# Fitting a nanobody to an archaeal MJ1316 domain

The surface this nanobody covers is made of one face of a helix, the loop that follows it, and the edge of a neighbouring strand. It belongs to an archaeal MJ1316 RNA cyclic group end recognition domain-containing protein.

Target sequence: MRTSHRLLLRFYHDPGYDFSRIEVEYVDRGAPGDRSTVRGDRVVALDAQYLEVDAGTHVACIPYHRVRRILYDGETRWQYGDQPGDAGEA

Starting nanobody (VHH): EVQLVESGGRLVRTGGSLRLSCAASGSTSSLNSIGWFRQAPGKEREVVALIFIGNGNTWHADFVKGRFTISRDNAKNTVYLQMNSLKPEDTAVYYCAAVERYTHLKYWGQGTQVTVSS

Modelled complex:
Amino acid sequence: MRTSHRLLLRFYHDPGYDFSRIEVEYVDRGAPGDRSTVRGDRVVALDAQYLEVDAGTHVACIPYHRVRRILYDGETRWQYGDQPGDAGEA
Amino acid sequence: EVQLVESGGRLVRTGGSLRLSCAASGSTSSLNSIGWFRQAPGKEREVVALIFIGNGNTWHADFVKGRFTISRDNAKNTVYLQMNSLKPEDTAVYYCAAVERYTHLKYWGQGTQVTVSS
Repeated sequence: MRTSHRLLLRFYHDPGYDFSRIEVEYVDRGAPGDRSTVRGDRVVALDAQYLEVDAGTHVACIPYHRVRRILYDGETRWQYGDQPGDAGEA
Repeated sequence: EVQLVESGGRLVRTGGSLRLSCAASGSTSSLNSIGWFRQAPGKEREVVALIFIGNGNTWHADFVKGRFTISRDNAKNTVYLQMNSLKPEDTAVYYCAAVERYTHLKYWGQGTQVTVSS
């Protein structure tokens, strides 16, 4: 979780990255396979414990501990089960 | 539009302390977060610490845990990084960085050099 949060914060602040090119896969009970994906252009903000996403009529909060995969330009850059702060970061 | 100006970087000895300052000017009410990145020679930029403006929560990278503390002076619109127990591996250019909510517009300072000698 902490490594996934650190990677998102990097994508969000670092001018070398375009946040609209990310996708975040997270645990979503009730969705097919209990997983959902959100594109970076639907993210409102990042906070210390969750990311905020635009769900149309409201802002939804997704805690970082529910994040399972992060992609940039369709390429997986982090996946749940990777060692923190290691080779999974780009 | 926001402008960020860092100051306080200098040469210090291993075990020493240093406080960096980031003066923020312009319209800061729309910022999601503000804080510090660093880049050591030959390394990628990495996030060090952040303050989330809406609720005041802070975040620190594990590699600085217990040694660095981010804080903000509400009256001066200034963000600080207190750096204690410095190590040679903390040698880097430190950048103040911020991002706006919704638009994700990024702001980045010019950097301030911190050098930690053995």

Numbering runs sequentially along each chain, not by an antibody scheme. All structures and binding effects here are computed, not measured.

At the start, the binder's CDR2 and framework lie against the target helix from H5 to H13, while CDR3 reaches from the target loop around D14 to the strand at V44.

## Step 1: V99A and K106R

Is the V99A, K106R variant predicted to retain, exceed or fall short of the starting design's binding?

Result: It exceeds it by far, and both CDR3 substitutions are carried forward.

A99 still rests against target Y12 and H13. R106 keeps the lysine's hydrogen bonds to the target backbone at F11 and Y17, but trades D14 for Y12. The backbone of binder E100 also gains a hydrogen bond to Y12. The smaller alanine may let the loop settle, while arginine offers several donors to backbone carbonyls; their contributions are not separated.

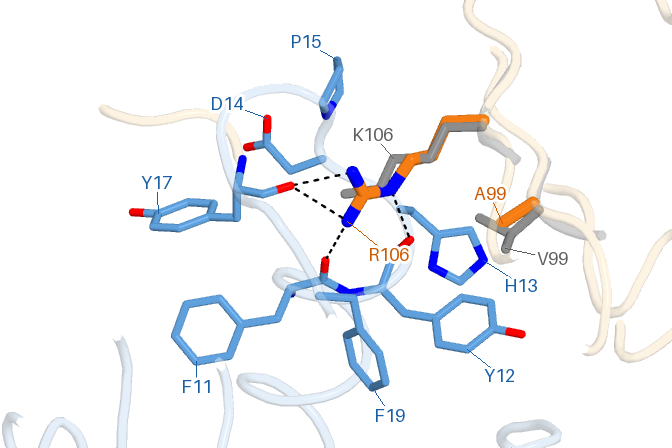
V99A and K106R near target F11, Y12, H13 and Y17, with old side chains gray, new ones orange and target residues blue. Dashes in these pictures mark polar contacts in a single prediction; the description keeps to bonds found in a majority of the models.

## Step 2: R101K and H104R

Can you tell whether R101K with H104R improves or worsens predicted binding?

Result: It worsens it greatly, and neither is kept.

In CDR3, R101 forms a salt bridge with target E52, while H104 sits against target Y12 and F19 and hydrogen-bonds to the V43 backbone. The variant cannot be placed reliably. Lysine keeps the charge with less reach, and arginine may fit the histidine's site poorly.

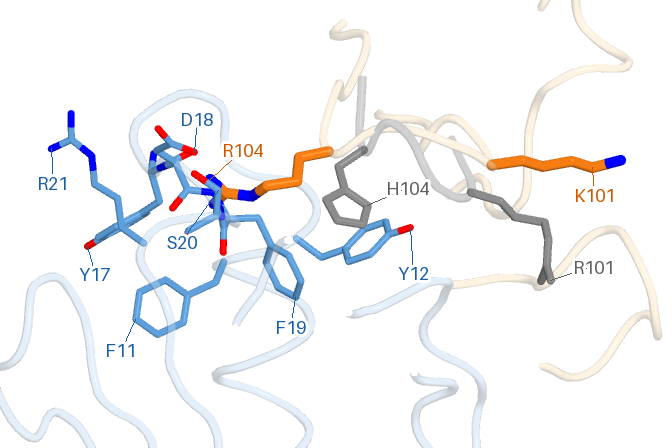
H104R and R101K overlaid on the earlier pose, with target Y12, Y17 and F19.

## Step 3: F52K and H104M

Does the F52K, H104M variant enhance modelled binding?

Result: No, it sharply reduces it, and both are dropped.

F52 in CDR2 lies against target L9, L46, D47 and A48. With no dependable structure for the variant, we can only infer that lysine suits this partly hydrophobic patch badly, or that the loss of binder H104's hydrogen-bonding ring is costly.

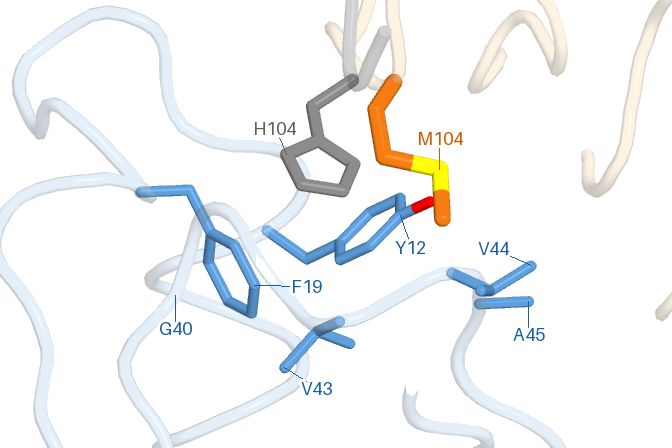
H104M overlaid on the earlier pose, near target Y12, F19 and V43.

## Step 4: G54R and A99V

Could G54R with A99V cost the binder some of its predicted grip?

Result: Yes, the grip loosens, and the best design so far stands.

G54 in CDR2 has no steady partner, whereas R54 forms a salt bridge with target E52. V99 still touches target Y12 and H13, and binder R106 gains a bond to the target D14 backbone, but binder E100 loses its backbone bond to Y12. That bond comes and goes with alanine, suggesting that a small residue at 99 permits it.

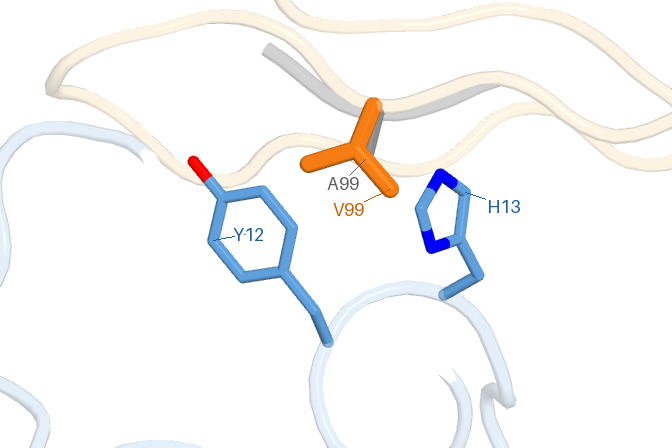
A99V beside target Y12 and H13.

## Step 5: N57L and R101S

Is the N57L, R101S variant expected to bind as well as the best design so far, exceed it or fall short?

Result: It falls far short and is set aside.

N57 in CDR2 only grazes target D47 and A48, while binder R101 contacts target A45 and E52. The new arrangement is uncertain, but serine cannot form the salt bridge, which plausibly contributes.

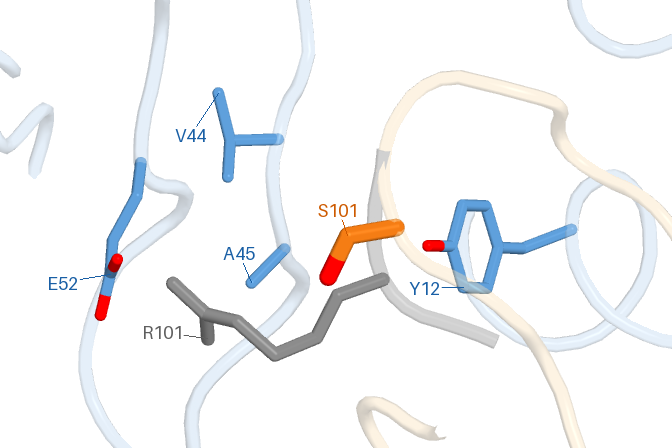
R101S near target Y12, V44, A45 and E52.

## Step 6: N32W and W59S

Does N32W with W59S improve or worsen computed binding?

Result: It worsens it severely, and neither stays.

N32 in CDR1 touches target Y12 and A45 and hydrogen-bonds to the L46 backbone. W59 in CDR2 covers target M1, H5, R6 and L9 and hydrogen-bonds to H5. No trustworthy complex emerges; crowding at the first site or lost packing at the second could be responsible.

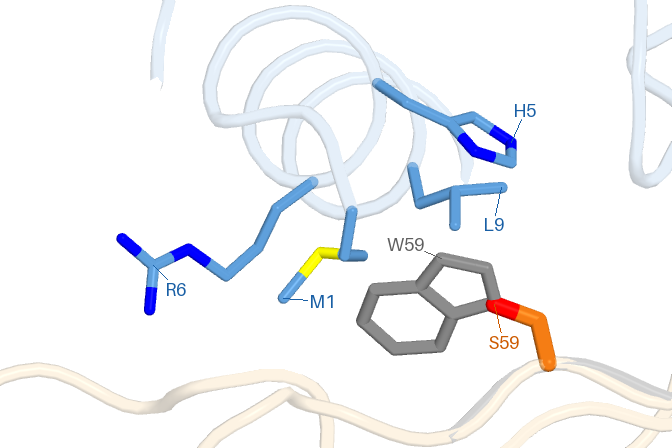
W59S overlaid on the earlier pose, beside target M1, H5, R6 and L9.

## Step 7: L50F and E100V

Does the L50F, E100V variant enhance predicted binding?

Result: No, it greatly reduces it, and both are discarded.

L50 in CDR2 fits against target L9 and H13, and binder E100 bonds to target Y12 through its backbone. The variant's position is unresolved. Phenylalanine may crowd the helix, or branched valine may disturb CDR3.

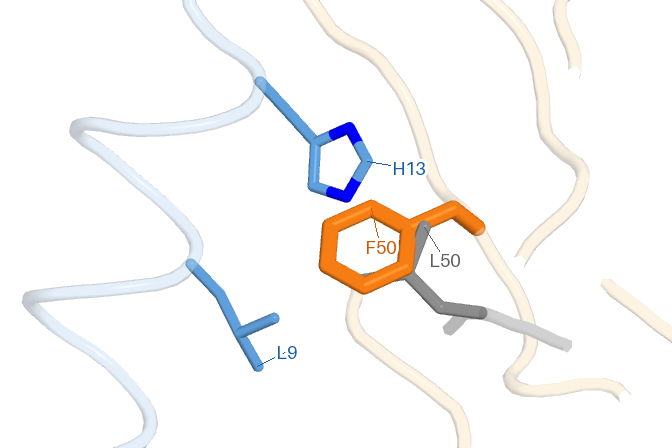
L50F beside target L9 and H13.

## Step 8: G54S and E100R

Could G54S with E100R weaken the binder's modelled grip?

Result: No, the grip tightens, and both join the best design so far.

S54 brushes target D47, where glycine has no steady contact. R100 keeps the backbone bond to target Y12. These contacts do not explain the gain.

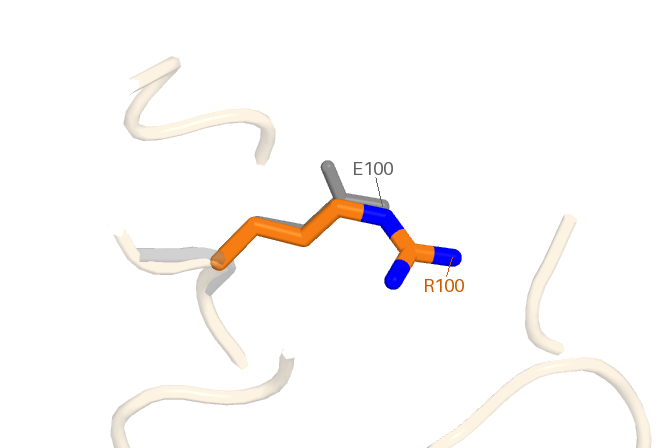
E100R, with no target residue close enough to be drawn.

## Step 9: A98T and H104Y

Does A98T with H104Y retain, exceed or fall short of the predicted binding of the best design so far?

Result: It falls far short, and neither is adopted.

Position 98 in CDR3 only skims target H13 either way. Y104 still lies against target Y12 and F19 but loses histidine's bond to the V43 backbone. An aromatic ring alone may be insufficient here, although T98 could share the blame.

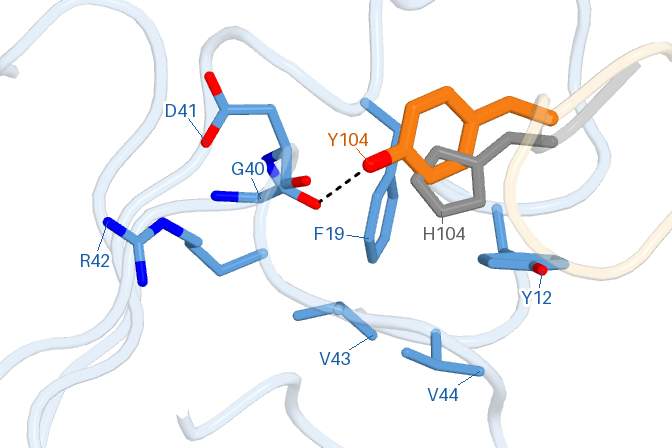
H104Y near target Y12, F19 and V43.

## Step 10: F52M and Y102W

Can you say whether F52M with Y102W improves or worsens modelled binding?

Result: It makes it much worse, so both are dropped.

M52 touches only target D47, giving up L9, L46 and A48. In CDR3, W102 keeps tyrosine's packing and backbone bond with target V44 and adds target D54, while binder R106 gains contact with target D14. The lost hydrophobic packing probably outweighs these additions.

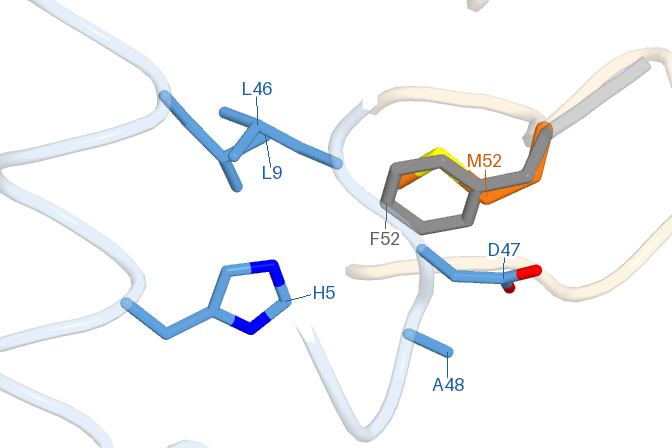
F52M near target L9, L46, D47 and A48.

## Step 11: F52R and R101G

Is the F52R, R101G variant expected to enhance binding?

Result: No, it reduces it steeply and is not kept.

The ring against target L9 and L46 disappears along with the charged partner of target E52. New contacts cannot be read with confidence, and either loss could matter.

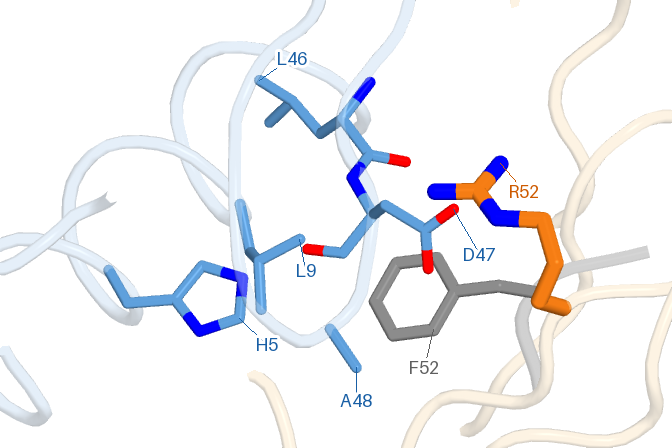
F52R overlaid on the earlier pose, near target L9, L46, D47 and A48.

## Step 12: F52Y and R101N

Might F52Y with R101N cost some predicted grip?

Result: Yes, a great deal, and neither is retained.

Again the complex is poorly defined. Tyrosine adds just a hydroxyl to the ring facing target L9 and L46, which may still be unwelcome. Neutral asparagine cannot replace the salt bridge to target E52.

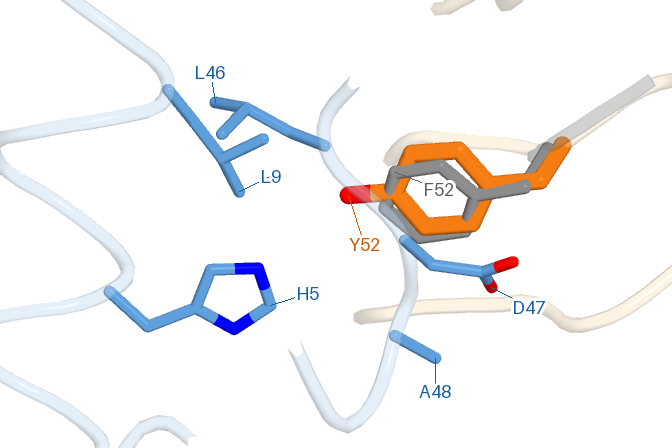
F52Y overlaid on the earlier pose, near target L9, L46, D47 and A48.

## Step 13: N55G and R106S

In computed binding, does N55G with R106S match, exceed or fall short of the best design so far?

Result: It falls short by a wide margin and is set aside.

N55 in CDR2 hydrogen-bonds to target D47, and binder R106 to the target backbone at F11, Y12 and Y17. The variant has no reliable placement, perhaps because two separate polar anchors are weakened together.

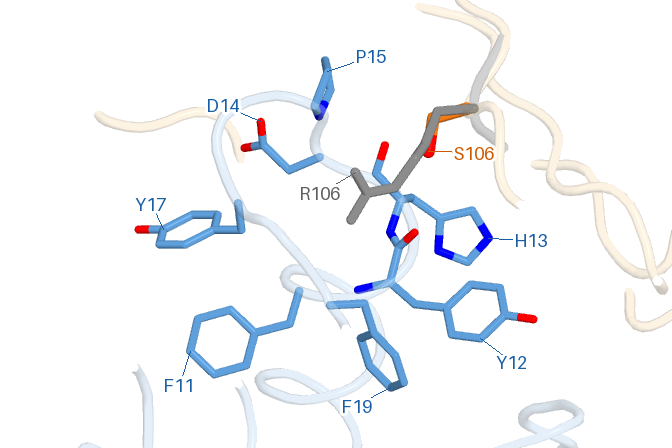
R106S overlaid on the earlier pose, near target F11, Y12, H13 and Y17.

## Step 14: L105K and R106S

Does L105K with R106S improve or worsen predicted binding?

Result: It worsens it, and the best design so far stands.

Position 105 in CDR3 makes no steady target contact either way. S106 touches target H13 and bonds to its backbone, but loses arginine's bonds to F11, Y12 and Y17. Serine seems too short to span this loop.

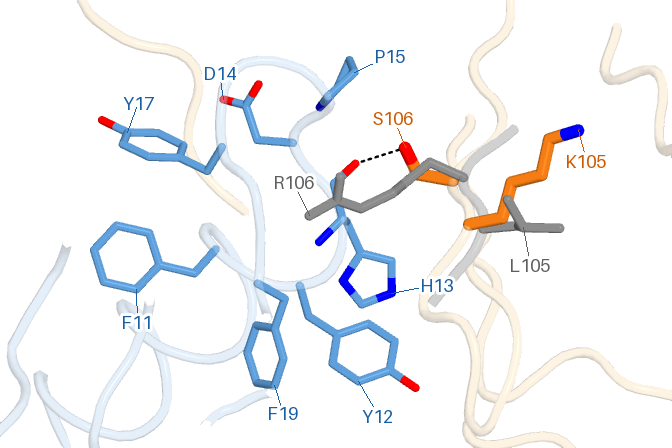
R106S and L105K with target F11, Y12, H13 and Y17.

## Step 15: N32H and Y102V

Does the N32H, Y102V variant enhance computed binding?

Result: No, it reduces it greatly, and both are discarded.

The hydrogen bonds to the target backbone at L46 and V44 survive. However, H32 no longer rests on target Y12, and V102 no longer packs against target V44, suggesting that packing matters alongside those bonds.

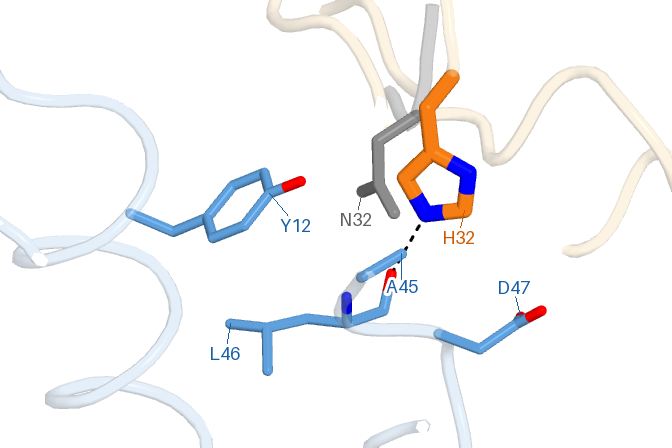
N32H near target Y12, A45, L46 and D47.

## Step 16: A99R and Y102F

Could A99R with Y102F loosen the modelled grip?

Result: Yes, drastically, and neither is kept.

The variant's contacts are uncertain. Phenylalanine preserves the ring that meets target V44, so forcing arginine into alanine's space beside target Y12 and H13 seems the likelier cause.

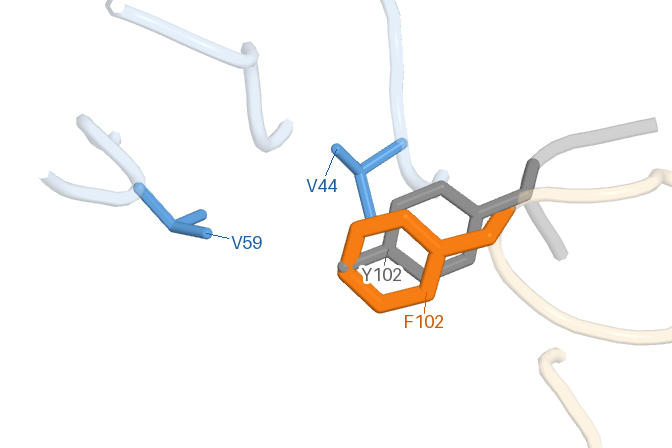
Y102F beside target V44 and V59.

## What this target wants from a binder

The best design overall comes from step 8 and carries G54S, V99A, E100R and K106R. It is predicted to bind far better than the start, with a confidently modelled interface.

Final sequence: EVQLVESGGRLVRTGGSLRLSCAASGSTSSLNSIGWFRQAPGKEREVVALIFISNGNTWHADFVKGRFTISRDNAKNTVYLQMNSLKPEDTAVYYCAAARRYTHLRYWGQGTQVTVSS

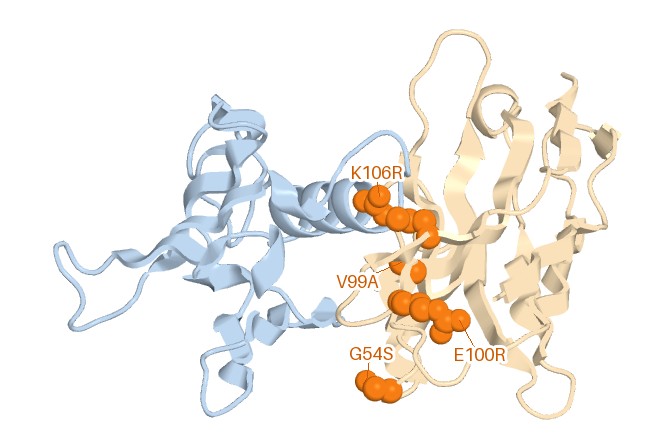
The whole final complex, with the target pale blue, the binder pale orange and side chains that differ from the start as orange spheres.

Because substitutions come in pairs, individual preferences remain inferences. In CDR3, the predictions favor small A99 against target Y12 and H13, and long R106 donating hydrogen bonds to the target backbone. They also favor positive R101 opposite target E52, aromatic Y102 along target V44, and H104 for both ring packing and its bond to target V43.

Elsewhere, they favor keeping the binder's hydrophobic L50, F52 and W59 around target L9, with polar N32 and N55 bonding to target L46 and D47 respectively. Binder S54 and R100 are favored together, for unclear reasons.

The predictions argue against adding bulk at binder positions 32, 50 and 99, replacing F52, R101 or H104, and shortening R106. A new contact, even a salt bridge, need not repay the loss of an existing one.